Shaping a minibinder against a pentapeptide repeat protein

The starting design was a helical minibinder of 91 residues, set against a pentapeptide repeat-containing protein from flowering plants (Mesangiospermae), possibly just one domain of it. Nothing was measured in a lab: both the structures and the effect of each change were computed.

Target sequence: QGADLSDADLRNADFSLANVTKVNLTNANLEGALVTGNTSFKGSNIYGADFTDVPLRDDQRDYLCKIADGVNTTTGNATKETLFCK

Starting binder: GESPGERARRLARERYLQLQLEMKGKRAQYYIDAIREEGGDPELLREFEALRREVLARAEEFRRAPDNEAAARFIERARARLRELVARLRQ

Predicted structure:
């Protein structure tokens, strides 16, 4: 939807009924957020976003890992590490 | 008793807590694999392994007999322990 959620505290947020496309998630803290296999991050900026303990299907993780970069300015966790990227 | 709305919230909470237990186990395994592949402190490896075993045992116990309050308390302890172990790994 194009929302700007940069630096947002989204811990434990429930995205199971939401679409997260074209959203600015730069440095957002998503620890423990709930997504489903239908939740799309296409077009979103995830630079520095923290995905700690966000359950993801392998295809969702693969997509996010291709675009993951940066370190969360609040948590200090690298986005790739929080997604279990290689 | 428990109203239908309260039951729905309790069951949703159970599903969320089960997912969190699974994620803690996966995160512990990720660091176990990293230490084994890249080398690292063997005592730290043993601590990650012990935590993973504890998390998996608690996840199985929760599946058999859900107790949301107990699981939430354990999940917070496991989160704190993982944070501590990861900080030591980054030393």
């Amino acid at each position: 939807q194009g929302a700007d959620l940069s630096d947002a505290d989204l811990r434990n947020a429930d995205f199971s009924l939401a679409n997260v496309t074209k959203v600015n998630l730069t440095n957002a803290n998503l620890e423990g957020a709930l997504v489903t296999g239908n939740t799309s991050f296409k077009g979103s900026n995830i630079y520095g976003a923290d995905f700690t303990d966000v359950p993801l299907r392998d295809d969702q993780r693969d997509y996010l890992c291709k675009i993951a970069d940066g370190v969360n300015t609040t948590t200090g966790n690298a986005t790739k590490e929080t997604l279990f990227c290689k | 008793g428990e109203s239908p709305g309260e039951r729905a919230r309790r069951l949703a909470r159970e599903r969320y807590l089960q997912l969190q237990l699974e994620m803690k186990g996966k995160r512990a395994q990720y660091y176990i694999d990293a230490i084994r592949e890249e080398g690292g402190d063997p005592e730290l490896l043993r601590e990650f392994e012990a935590l993973r075993r504890e998390v998996l045992a608690r996840a199985e116990e929760f599946r058999r007999a859900p107790d949301n309050e107990a699981a939430a308390r354990f999940i917070e302890r496991a989160r704190a322990r993982l944070r501590e172990l990861v900080a030591r790994l980054r030393q």

The binder laid its first helix across a surface made mostly of target loops. Binder Y16 hydrogen-bonded to target N12 and the backbone of G32, and binder Q20 to the backbone of target D53. Binder L19 rested on target P55, and M23 on target D53, P55 and F84. Binder K24 and R27 both formed salt bridges with target D53, with R27 also lying against target T52 and F84. Farther along, binder Y30 met target E81 and F84, and Y31 hydrogen-bonded to that glutamate. From the third helix, binder R90 reached target N77 and E81.

Each step made one or more replacements in the parent, the best design up to then, and was compared with it.

Step 1, L19->F in the first helix, was expected to reduce affinity sharply. The leucine had packed against target P55, whereas the phenylalanine variant could not be placed on the target with confidence. Both side chains are hydrophobic, so the broad, rigid ring may have been a poor fit. L19 stayed.

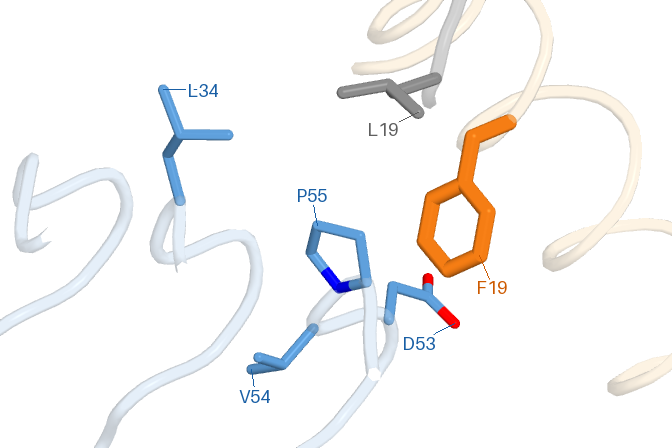
L19->F beside target L34, D53, V54 and P55, with the old side chain gray, the new one orange and target residues blue. Here and below, any dashes link polar atoms that lie close in one sampled model; the discussion ignores those that don't recur across predictions.

In step 2, K24->I in the first helix was expected to enhance affinity. Isoleucine gave up the lysine's salt bridge and only grazed target D53, but binder R79, on the third helix, now paired with that aspartate. Binder Q20 gained packing on target G32, while R90 lost its hydrogen bond to target N77. Removing the lysine may have made way for a better placed charge. This variant became the parent.

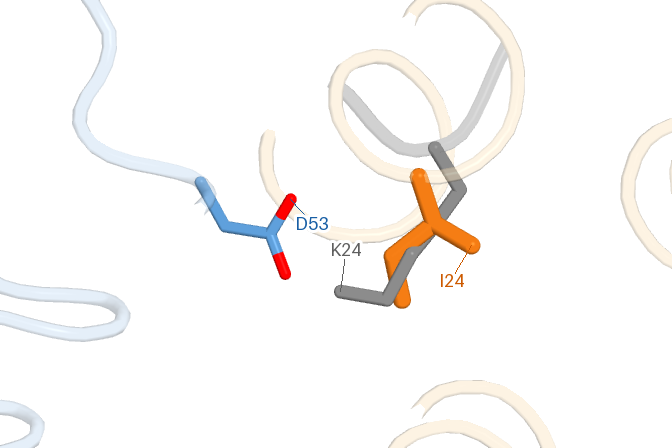
K24->I beside target D53.

Step 3 made Q20->S in the first helix, with a steep drop in affinity expected. Glutamine had lain against target G32 and hydrogen-bonded to the backbone of D53; with serine, no reliable complex emerged. This particular parent may have depended on the longer side chain's reach, and it was retained.

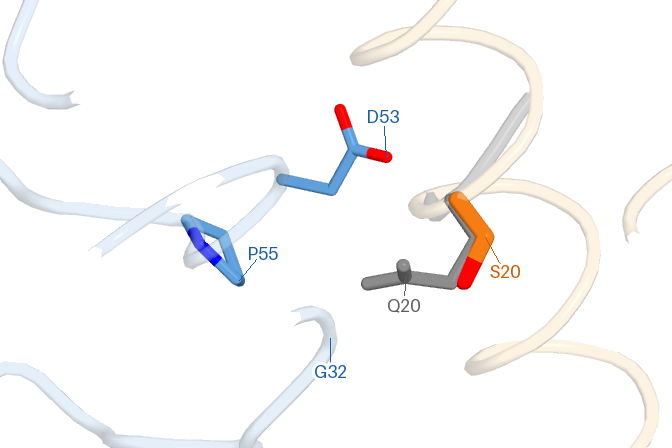
Q20->S near target G32, D53 and P55, with the variant laid onto the parent's pose.

K26->I, the first-helix replacement of step 4, was expected to reduce affinity greatly. The lysine had only brushed target F84, yet without it the binder's position became uncertain. So faint a contact does not explain the loss. K26 was kept.

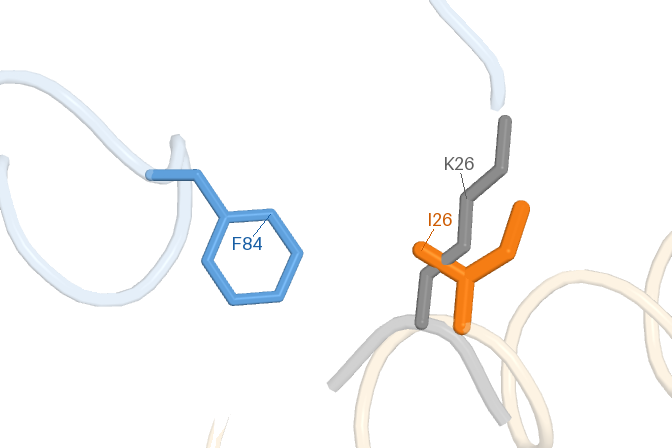
K26->I near target F84.

In step 5, Y16->R in the first helix was expected to reduce affinity. Arginine kept the packing on target L34 and formed a salt bridge with D14, but lacked the tyrosine's hydrogen bonds to target N12 and the G32 backbone. Binder Q20 also lost its bond to target D53, although R79 gained packing there. The new charge pair apparently did not make up for what was lost, and the parent stood.

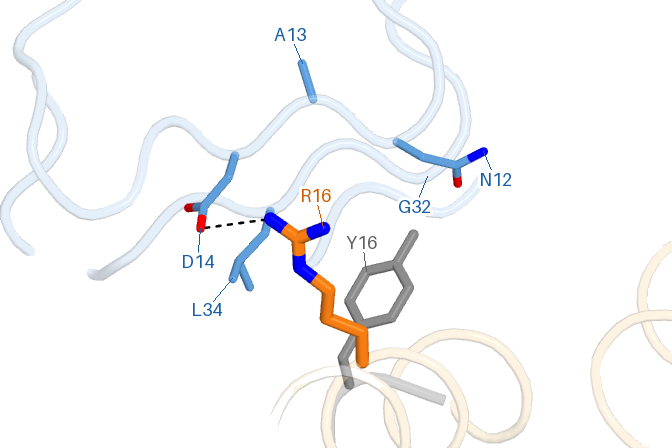
Y16->R among target N12, D14, G32 and L34.

Step 6, Q20->K, was expected to reduce affinity severely. The glutamine's contacts with target G32 and D53 gave way to a complex with no dependable arrangement. Lysine has ample reach, but it trades a neutral amide for a charge that may be hard to accommodate against these loops. It was discarded.

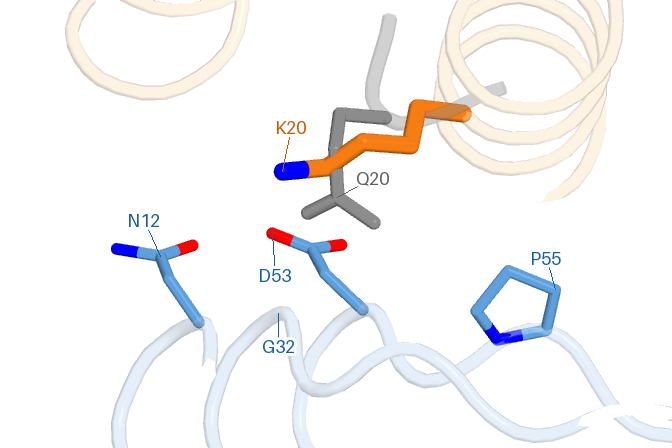
Q20->K near target N12, G32, D53 and P55.

Step 7 repeated L19->F, now in the parent carrying I24, and a large reduction in affinity was expected. The leucine touched target P55 only lightly in this parent, yet the ring again left the binder without a settled position. Even a lightly used site may have little room to spare. Leucine remained.

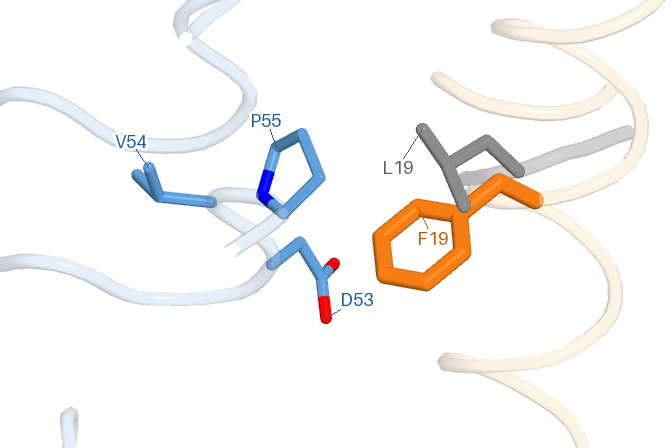
L19->F beside target D53, V54 and P55.

Step 8 combined K26->V and R27->Q in the first helix with R90->I in the third, and was expected to reduce affinity heavily. K26 had skimmed target F84, R27 had packed on target T52 and F84 and paired with D53, and R90 had paired with target E81. No credible complex remained. Losing two salt bridges to an acidic surface is a plausible cause, but the three effects could not be separated. None was kept.

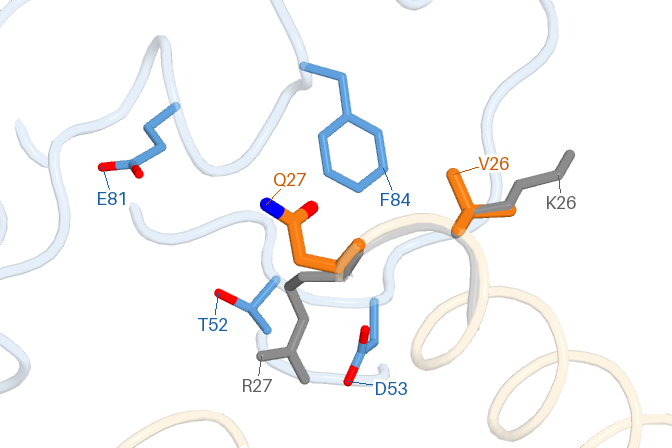
R27->Q and K26->V near target T52, D53, E81 and F84, with the variant laid onto the parent's pose.

For L19->Y in step 9, the expectation was much reduced affinity. In place of the leucine's light touch on target P55, there was no trustworthy placement at all. Tyrosine thus behaved like phenylalanine, strengthening the inference that an aromatic ring did not suit this site. The parent was unchanged.

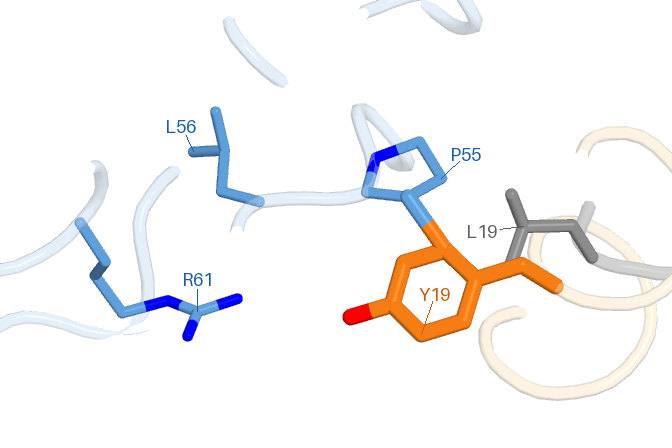
L19->Y near target P55, L56 and R61.

Step 10, I24->R, was expected to reduce affinity by a wide margin. Isoleucine had scarcely met target D53, and although arginine could in principle pair with it, the model found no convincing complex. With binder R27 and R79 already there, another long cation may have crowded the site. I24 stayed.

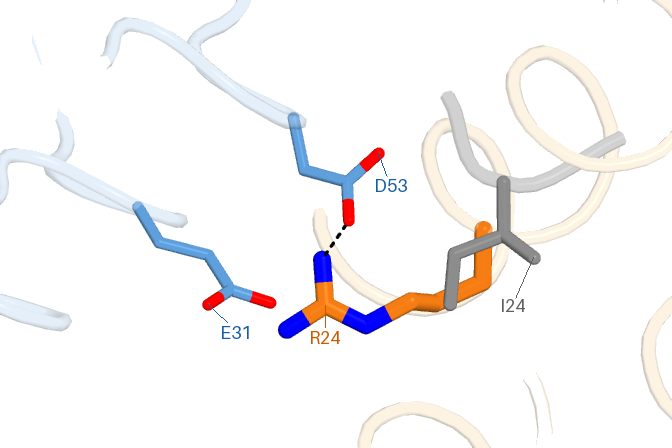
I24->R near target E31 and D53.

In step 11, Y16->H was expected to enhance affinity. Histidine kept the hydrogen bond to the target G32 backbone and the packing on L34, and lay against N12 instead of bonding to it. Binder Q20 exchanged its earlier contacts for hydrogen bonds to target N12 and the G32 backbone, and M23 gained packing on target V54. The smaller polar ring may have let the helix settle more comfortably. H16 was carried forward.

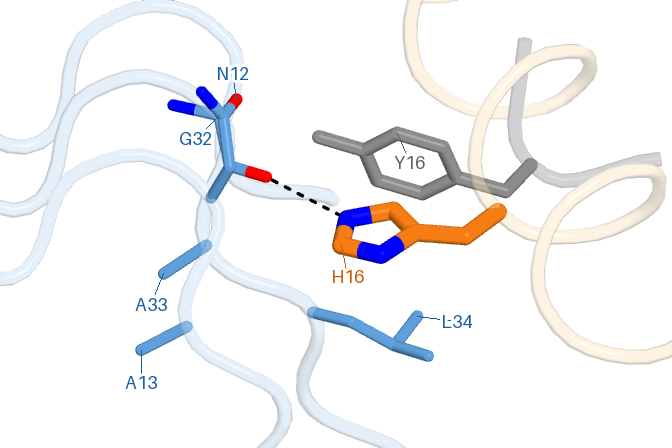
Y16->H among target N12, G32, A33 and L34.

Step 12 introduced A12->R in the first helix, and enhanced affinity was expected. Alanine had made no steady contact, and arginine only just reached target D14, while binder M23 lost its packing on target V54. A loose attraction to the aspartate may have helped, though the contacts explain little. This became the parent.

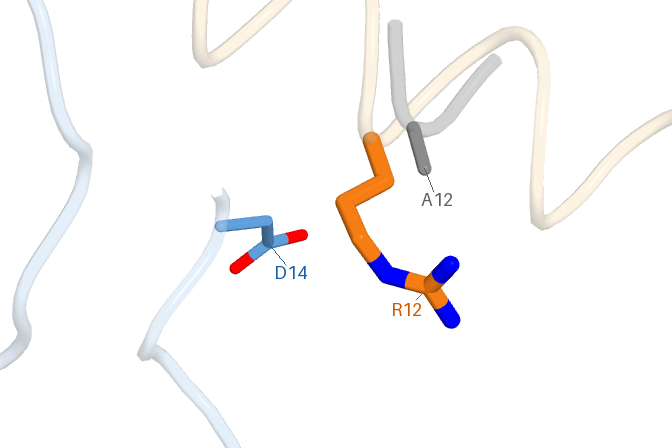
A12->R near target D14.

Step 13 joined Q20->S with F74->Y and L82->A, both in the third helix, and the set was expected to enhance affinity. Serine surrendered the glutamine's hydrogen bonds to target N12 and G32, staying in faint contact with G32. Binder positions 74 and 82 had no steady target contact before or after, and R90 regained its bond to target N77. No single replacement could be credited. Serine had fared very badly in step 3, so its effect seemed to depend on the companion replacements or the newly acquired H16 and R12. All three were carried forward.

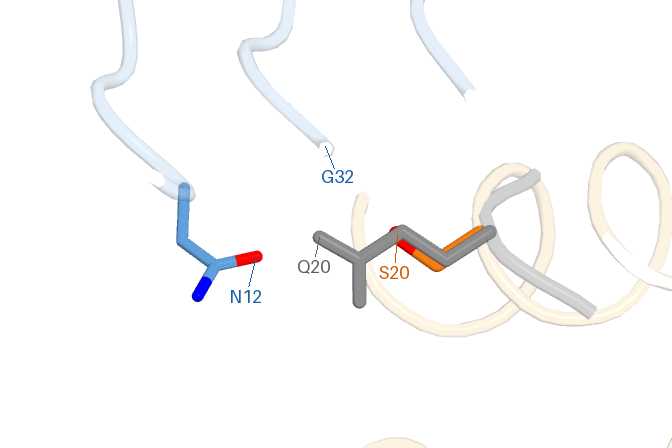
Q20->S beside target N12 and G32.

In step 14, H16->L and I24->Y in the first helix, with R79->S in the third, were expected to reduce affinity drastically. H16 had engaged target N12, G32 and L34, and I24 had grazed target D53. R79 had hydrogen-bonded to target N12, packed on E31 and D53, and paired with D53. The variant had no reliable placement. Leucine and serine could hardly reproduce that polar network, but the blame could not be apportioned. The parent was retained.

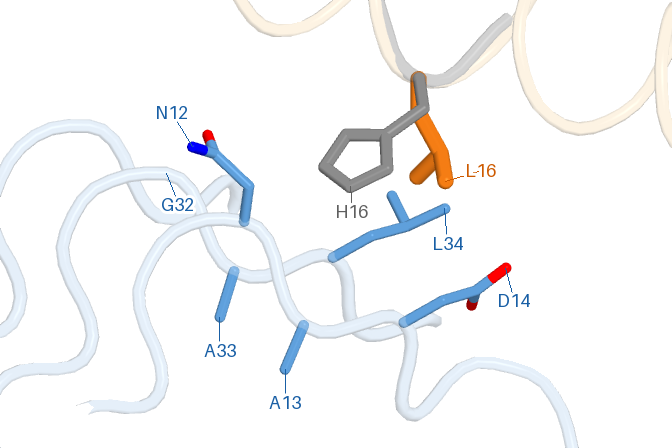
H16->L near target N12, G32 and L34, with the variant laid onto the parent's pose.

Step 15 tried H16->R, which was expected to reduce affinity. Arginine still packed on target N12 and L34, but hydrogen-bonded to the backbone of N12 instead of G32. A salt bridge to target E31 also passed from binder R83 to R79. Both arginine variants at this position lacked the G32 bond that tyrosine and histidine made, suggesting that it mattered. Histidine stayed.

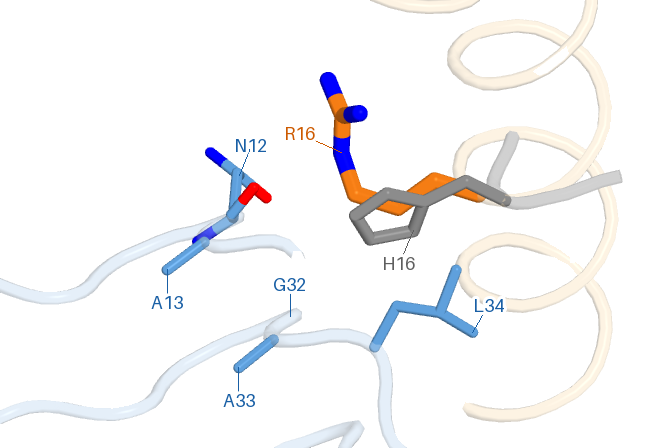
H16->R among target N12, G32 and L34.

Step 16 brought together I24->L and R27->Q in the first helix and E76->G in the third, with a major reduction in affinity expected. Glutamine kept only the packing on target F84, losing T52 and the D53 salt bridge. The faint contacts of I24 with target D53 and of E76 with target N12 vanished. The binder shifted: H16 left target N12 and G32 for P55, L19 met target R57, and M23 left target D53 and met R61. R27 may have helped hold the helix in register, although it was never replaced alone. The set was dropped.

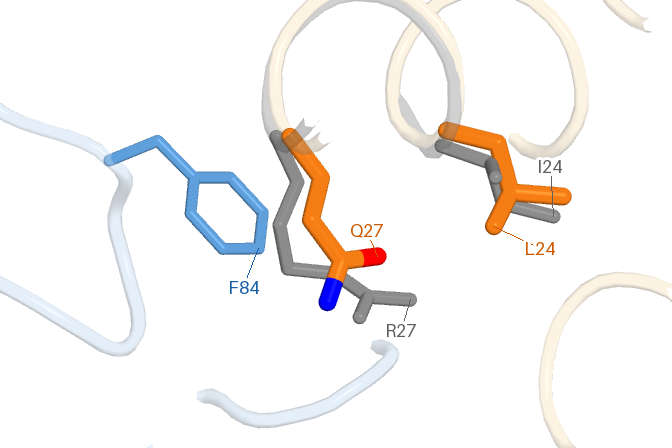
R27->Q and I24->L near target F84, with the parent laid onto the new pose.

R12->Y, in step 17, was expected to reduce affinity. Where arginine had merely brushed target D14, tyrosine hydrogen-bonded to target D14 and S16 and packed on L34, and binder Y31 gained packing on target E81. The richer contacts do not account for the result, though the lost positive charge might. R12 was kept.

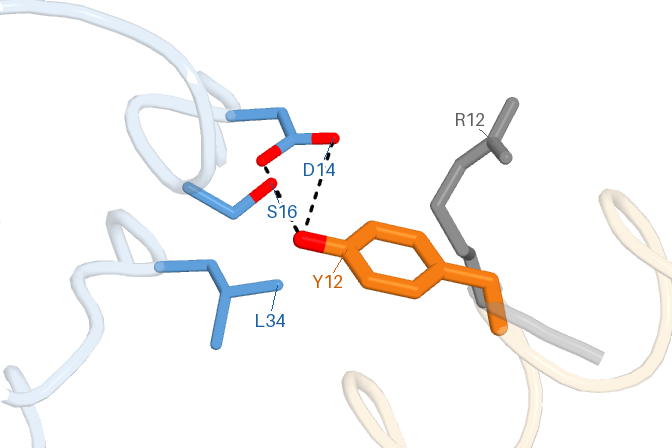
R12->Y beside target D14, S16 and L34.

Step 18 made L19->M and M23->R in the first helix and R90->M in the third, which together were expected to reduce affinity substantially. L19 had covered target P55, M23 had covered target D53 through P55, and R90 had bonded to target N77 and E81. The new complex could not be modelled with confidence. A charge against valine and proline, or the lost salt bridge, could have contributed, but neither was tested alone. The parent stood.

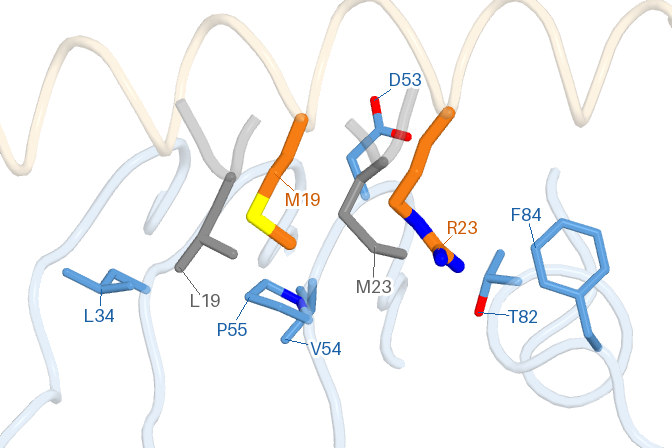
M23->R and L19->M near target D53, V54, P55 and F84.

In step 19, M23->Y was expected to reduce affinity strongly. Tyrosine packed on target D53, V54 and P55, just as methionine had, so the contacts leave the loss unexplained. Flexible methionine may simply have followed the loop's contour better. M23 remained.

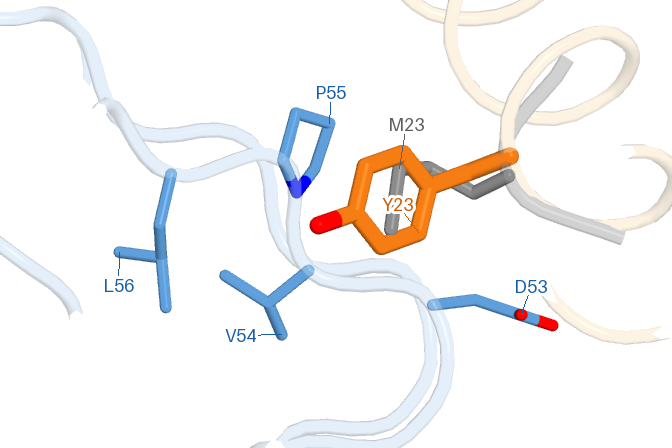
M23->Y against target D53, V54 and P55.

The best design overall came from step 13 and carried A12->R, Y16->H, Q20->S, K24->I, F74->Y and L82->A. Its interface was modelled with confidence, and its affinity was expected to be greatly enhanced over the start.

Final binder: GESPGERARRLRRERHLQLSLEMIGKRAQYYIDAIREEGGDPELLREFEALRREVLARAEEFRRAPDNEAAARYIERARARARELVARLRQ

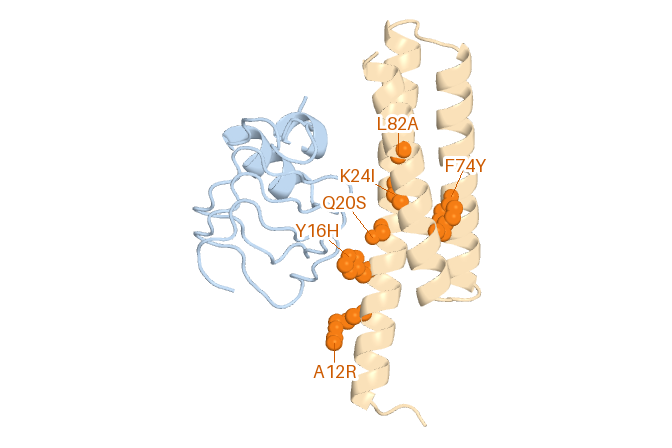
The whole final complex, with the target pale blue, the binder pale orange and side chains that differ from the start as orange spheres.

Against this target, the predictions favored nonaromatic hydrophobic side chains, binder L19 and M23, over the target loop from D53 to P55. At binder position 16 they favored a polar ring, histidine above tyrosine, that bonded to the target G32 backbone and packed on L34. Arginines met the target's acids: R27 and R79 at D53, R83 at E31 and R90 at E81, though these roles rested on modelled contacts rather than single replacements. Binder Y30 and R27 covered target F84. At the margins, the predictions preferred arginine at binder position 12, isoleucine at 24 and lysine at 26, while serine at 20 was favored only alongside other changes.

The predictions argued against aromatic rings at binder positions 19 and 23, tyrosine at 12, arginine at 16 or 24, lysine at 20 and isoleucine at 26. They favored particular, well placed contacts, and an added salt bridge or hydrogen bond did not by itself raise expected affinity.